Designing a minibinder against a Cytobacillus SLH domain-containing protein

Let us begin with a histidine. It sits beside an isoleucine on a helix of our target, an SLH domain-containing protein from Cytobacillus, so a binder meets a hydrogen-bonding ring right next to a nonpolar side chain. Our binder has 63 residues and forms two helices joined by a loop. All structures here are predicted, and each outcome is computed from them rather than measured.

The target sequence: MKKLFLNMISIISFAPFITQVTQADVTNNLRKLKDYSWFNAYLQNEIYRNLIIHNVRVRNVIGEFNEKRFNHGSYQKKMDKKLNTVLLNEEIRTNV

The starting binder: MNIIIIIIEILQEILDYIRKKIFDILMNSDDGDEDAEERIETLEELEEEPEELLKAPIAIASA

The two are predicted to dock like this:
Amino acid sequence: MKKLFLNMISIISFAPFITQVTQADVTNNLRKLKDYSWFNAYLQNEIYRNLIIHNVRVRNVIGEFNEKRFNHGSYQKKMDKKLNTVLLNEEIRTNV
Amino acid sequence: MNIIIIIIEILQEILDYIRKKIFDILMNSDDGDEDAEERIETLEELEEEPEELLKAPIAIASA
């Protein structure tokens, strides 16, 4: 239903100020994601938990997730993969 | 040590504190807890000013 709308949002993505994720977006997604076991596994890791709380790049990825699709298994796998990638990248970048 | 760098570090510490508080409230409260939601809303309002200051040219130029 919203595929055309999502494509238009992607096309409108200009300079950083247009694609800014609000803090409320991150909080709302965290509130819902905390109930999923795959997400809780990241919260059990001290390094990943701290990245989720504080790191702007990780927080932006979380805020960009589409909450309306959270209950879809294929979307959960996509979110898990994307989050894992950004967590690994940021762990390496901040540890070196 | 540059005063601008120190100010940026203080602003980042404030954001870190606020974000940690919001996270703790989220993890320790159930959905529909009106007191928790009110506290989160207040903290999100407090977060706006430090976030805006870190986006300012002064914050960017002090790298």

That histidine is the target's His54, and Asp16, on the binder's first helix, hydrogen-bonds to it. Further along, binder Phe23, Leu26 and Met27 rest against the target, while Glu44 and Glu47 reach over from the second helix. Each design is made from, and compared with, the best so far, which we call the parent. Changes are always in the binder.

1. We start with L26K, and predicted binding is weaker. In the parent, Leu26 lies against the target's Thr27, Leu30 and Arg31; with lysine there, the binder cannot be placed reliably. A positive charge is probably unwelcome between a leucine and an arginine.

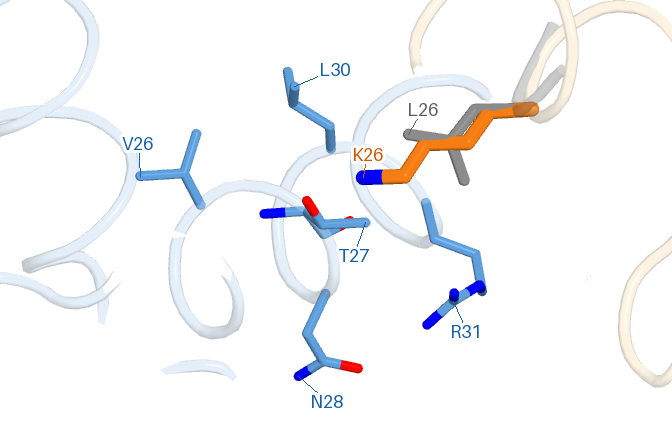
L26K near target Thr27, Leu30 and Arg31, with the old side chain in gray, the new one in orange and target residues in blue. These views use one predicted model apiece and draw its polar contacts as dashes; the text follows the consensus of the predictions, so the two can differ.

2. With S29F, predicted binding is about the same. This loop position only grazes the target's Lys34, whether it holds serine or phenylalanine, so the ring seems to find little to cover. The binder shifts and its Asp31 gains a salt bridge to target Arg31, with no clear benefit. The parent stays.

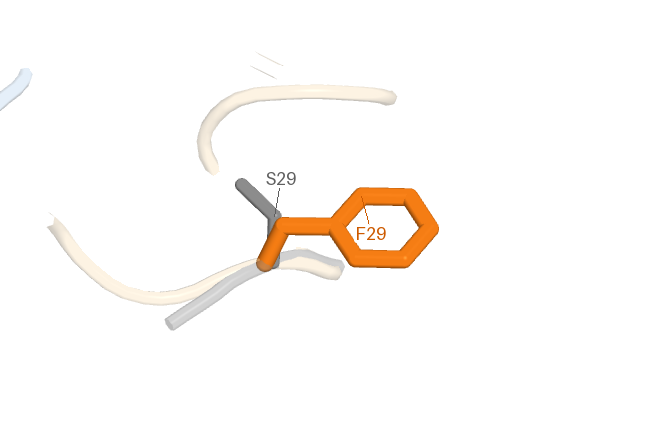
S29F in the binder, with no target residue near enough to be drawn.

3. I40S makes predicted binding weaker. Ile40, on the second helix, only brushes the target's Thr27 and Arg31, yet the serine version has no dependable position on the target. Such light contact hardly explains the result; the isoleucine may help hold the binder's own helices together.

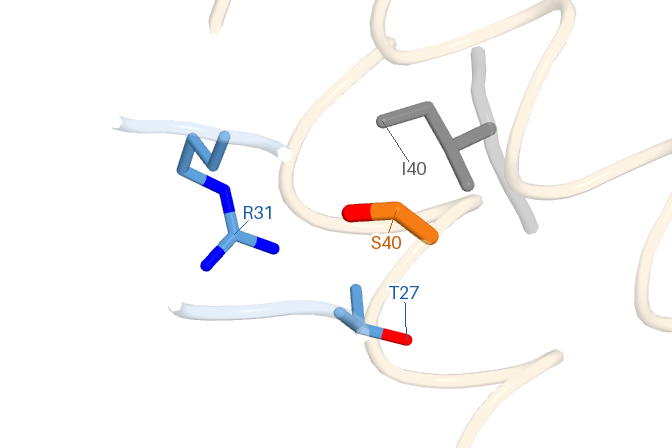
I40S beside target Thr27 and Arg31.

4. Next comes I22H+L26T, for which predicted binding is weaker. On the parent's first helix, Ile22 skims target Thr27, and Leu26 covers target Thr27, Leu30 and Arg31. Both replacements are more polar, and no convincing complex emerges. Lost nonpolar packing is a plausible cause, though we cannot divide the blame between the changes.

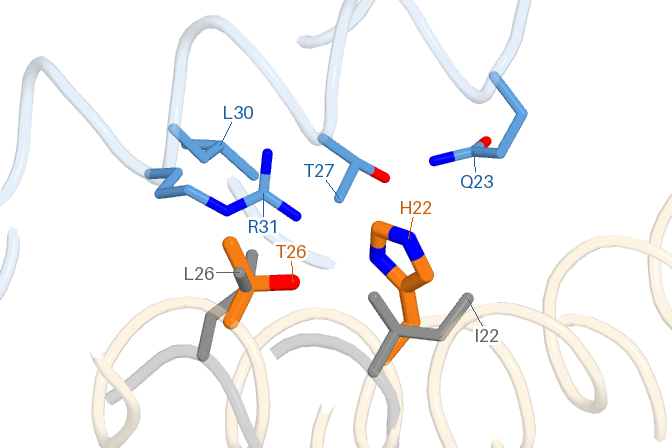
I22H+L26T with target Gln23, Thr27, Leu30 and Arg31.

5. D16E+F23R also gives weaker predicted binding. Binder Asp16 hydrogen-bonds to target His54, and binder Phe23 nestles among target Leu43, Arg49 and Ile53. Glutamate lengthens the first side chain, while arginine trades the ring for a positive charge near Arg49. Either could disturb the fit, and the new complex is too uncertain to say which. The starting binder is still the parent.

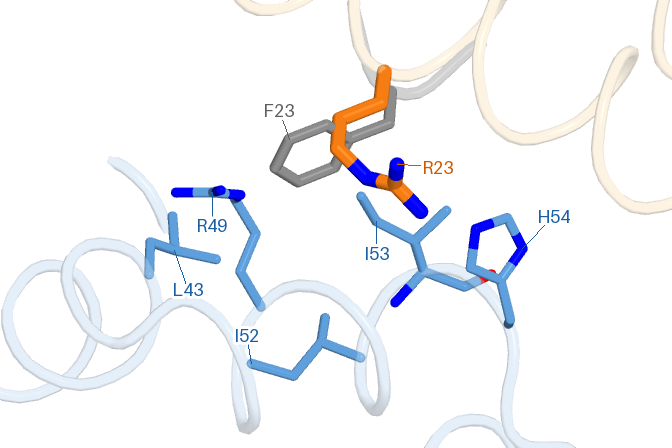
F23R among target Leu43, Arg49, Ile52, Ile53 and His54.

6. With E9I, predicted binding is stronger. Neither glutamate nor isoleucine keeps a steady contact with the target from this spot early in the first helix. The binder does move: its Ile22 now meets target Gln23, and its Leu26 leaves target Thr27. The benefit may be indirect, since the contacts at position 9 do not explain it. We carry E9I forward.

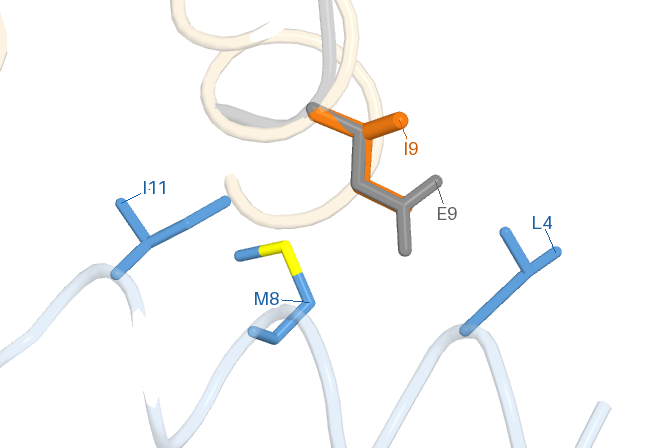
E9I with target Leu4, Met8 and Ile11.

7. R19H+L26V+A61H strengthens predicted binding. On the first helix, Arg19 holds its positive charge close to the target's Arg59. His19, likely neutral, instead hydrogen-bonds to target Gln23 and Arg59 and lies against Ile53 and Arg59. Binder Val26 keeps the leucine's packing against target Leu30 and Arg31, and meets Lys34 through a backbone hydrogen bond. His61, late in the second helix, has no lasting contact here. As the binder resettles, its Ile22 and Ile40 reach target Thr27, and its Ser29 forms a backbone hydrogen bond to Lys34. Replacing repulsion with hydrogen bonds is an attractive explanation, but no change is tested alone. All three enter the parent.

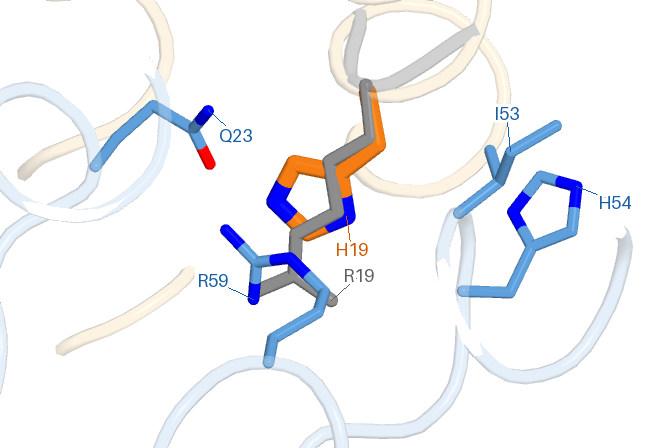
R19H with target Gln23, Ile53, His54 and Arg59.

8. For D24F+E51D, predicted binding is far weaker. Asp24 on the first helix just reaches target Arg49, and Glu51 on the second just reaches target Arg59; after the changes, no reliable arrangement is found. Removing one acid and shortening the other might reduce attraction to these arginines, but contacts this faint do not account for so large a loss.

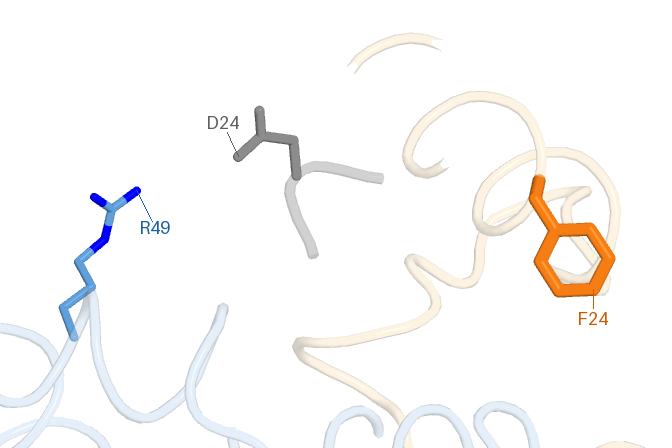
D24F beside target Arg49.

9. E37T+E44D+E51F, all on the second helix, weakens predicted binding. At position 37, a salt bridge to target Arg31 becomes a hydrogen bond. The shorter Asp44 still touches target Ala24 and hydrogen-bonds to Thr27, but loses Gln23, and Phe51 finds no steady partner. The binder shifts, gaining some packing on target Arg31 and Lys34 while losing the hydrogen bonds from its His19 to Arg59 and its Val26 to Lys34. Those losses may matter, but we cannot assign them to one change.

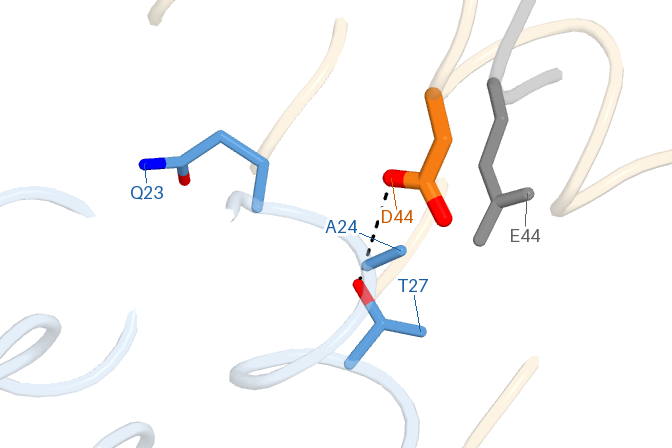
E44D with target Gln23, Ala24 and Thr27.

10. Now take I5E+E37N: predicted binding is stronger. Binder Asn37 hydrogen-bonds to target Arg31 in place of the salt bridge, while position 5, early in the first helix, has no consistent contact before or after. The binder moves and its Ile40 leaves target Thr27. These contacts do not explain the gain, though they suggest that the salt bridge is dispensable. This design becomes the parent.

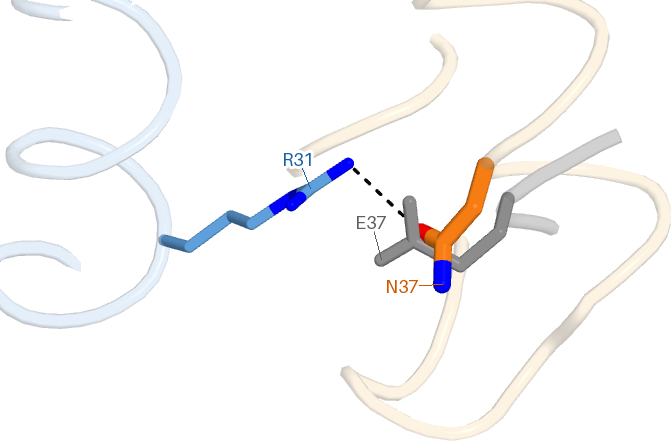
E37N beside target Arg31.

11. P50D+E51V gives stronger predicted binding. In the current parent, Glu51 forms a salt bridge with target Arg59; valine gives that up and lightly touches target Pro16. Position 50 makes no steady contact either way, and binder Ile22 slips off target Thr27. Proline lacks the backbone hydrogen a helix uses, so removing it may steady the second helix, though the valine could also contribute. We keep both changes.

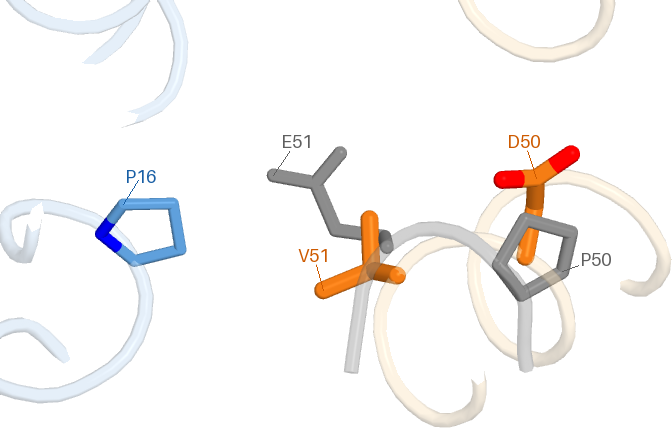
P50D+E51V with target Pro16.

12. S29V+D30P leaves predicted binding essentially unchanged. In the binder's loop, position 29 loses its backbone hydrogen bond to target Lys34, and position 30 has no regular partner before or after. Meanwhile, binder Asp31 gains a salt bridge to Lys34 and leans on target Arg31, and binder Ile22 returns to target Thr27. Gains and losses may cancel, and the parent stays.

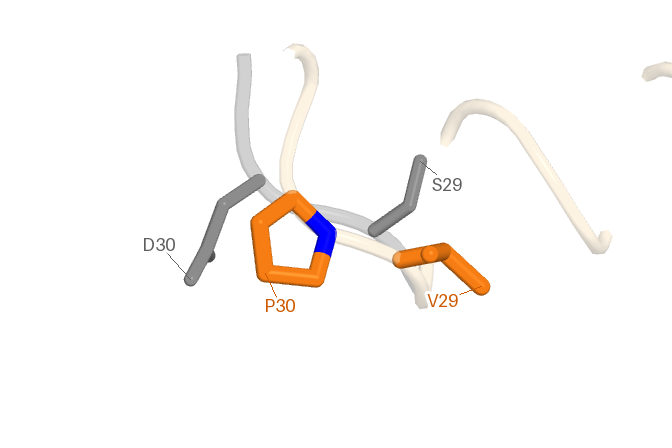
S29V+D30P in the binder, with no target residue close enough to show.

13. With V26T+I58G, predicted binding is far weaker. Binder Val26 sits against target Leu30 and Arg31, and Ile58, on the second helix, against target Phe14. Threonine puts a hydroxyl where valine has a methyl, while glycine removes a side chain and tends to loosen helices. No trustworthy complex results, perhaps because nonpolar contacts suffer at both ends of the interface.

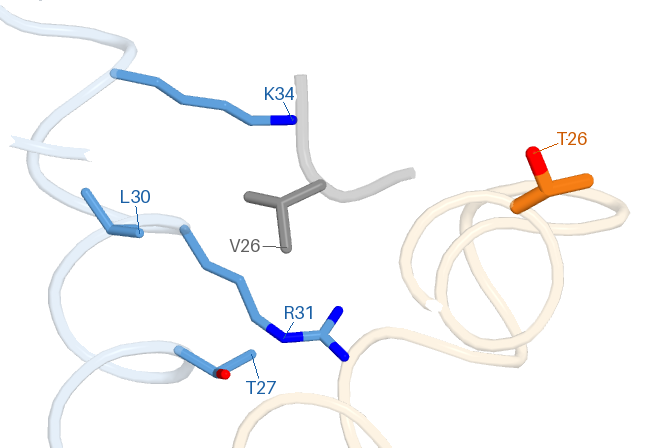
V26T with target Thr27, Leu30, Arg31 and Lys34.

14. I14S+L46N+K55E yields weaker predicted binding. Lys55, on the second helix, lies against target Phe17, and glutamate loses that contact. Binder positions 14 and 46, one on each helix, have no steady target contact in either design. Making those nonpolar residues polar may instead disturb the binder's own fold.

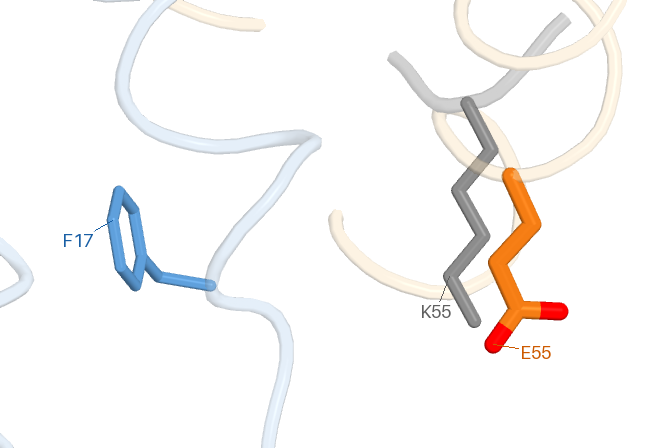
K55E beside target Phe17.

15. For K55E+S62N, predicted binding is about level with the parent's. The contact with target Phe17 disappears again, while Asn62, at the end of the second helix, hydrogen-bonds to the backbone of target Phe14, a residue the serine only grazes. This hints that I14S or L46N drives the previous loss, unless the new bond is offsetting a cost of K55E. Neither change is kept.

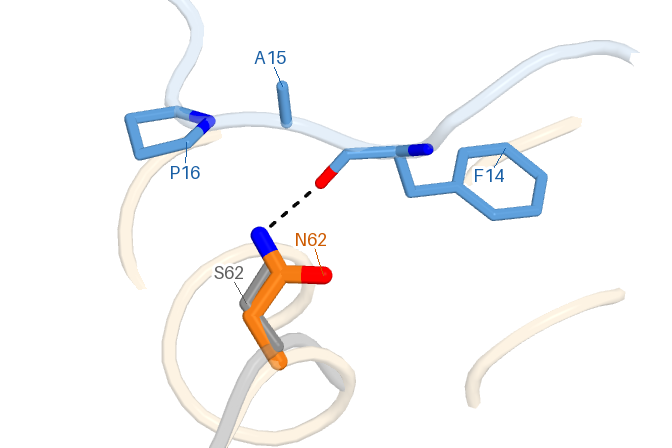
S62N with target Phe14, Ala15 and Pro16.

16. E48A+E52A+S62N makes no appreciable difference to predicted binding. On the second helix, position 48 loses a faint contact with target Thr22, and position 52 has no steady contact to lose. Asn62 now merely brushes target Ala15, so its hydrogen bond to Phe14 looks unreliable. The two glutamates appear to contribute little, and the parent stands.

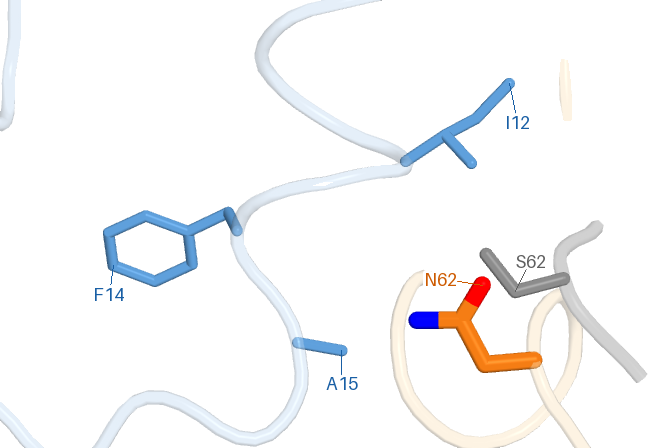
S62N with target Ile12, Phe14 and Ala15.

The best binder is therefore design 11, carrying I5E+E9I+R19H+L26V+E37N+P50D+E51V+A61H. Its predicted binding is far stronger than the starting binder's, and its interface is modelled with confidence.

Its sequence: MNIIEIIIIILQEILDYIHKKIFDIVMNSDDGDEDANERIETLEELEEEDVELLKAPIAIHSA

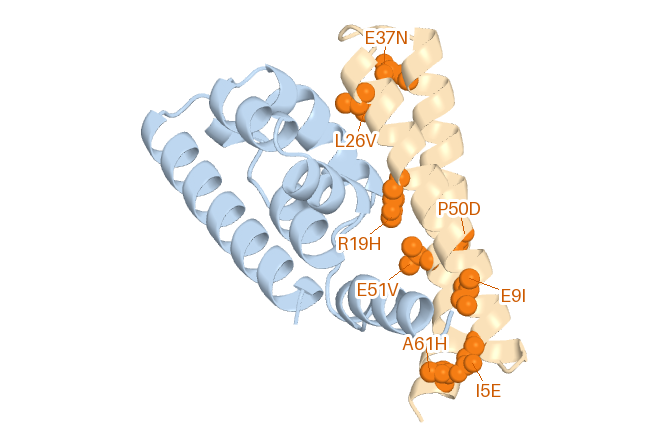
The whole final complex, with the target in pale blue, the binder in pale orange and side chains that differ from the start as orange spheres.

So what does this target want? The predictions favor a nonpolar face on the binder's first helix, with Phe23 against target Leu43, Arg49 and Ile53, an aliphatic residue such as valine at 26 against target Leu30 and Arg31, and Met27 alongside. Around it they favor hydrogen-bonding side chains: binder His19 to target Gln23 and Arg59, binder Asn37 to target Arg31, and binder Glu44 to target Thr27. Binder Glu47 supplies a counter-charge for Arg59, and Asp16 stays against our opening histidine.

The final model also covers the target's phenylalanines. Binder Ile58 meets Phe14 and Lys55 meets Phe17, while binder Glu5, Ile8, Ile9 and His61 gather at Phe5, although the changed residues in that group show no steady contact when first introduced.

The predictions tolerate the changes tried in the binder's loop and at positions 48, 52 and 62. They disfavor lysine at 26 and serine at 40. With less certainty, because the changes come in groups, they also argue against threonine at 26, arginine at 19 or 23 near the target's arginines, proline or glycine within the second helix, and the pairs D24F+E51D and I14S+L46N.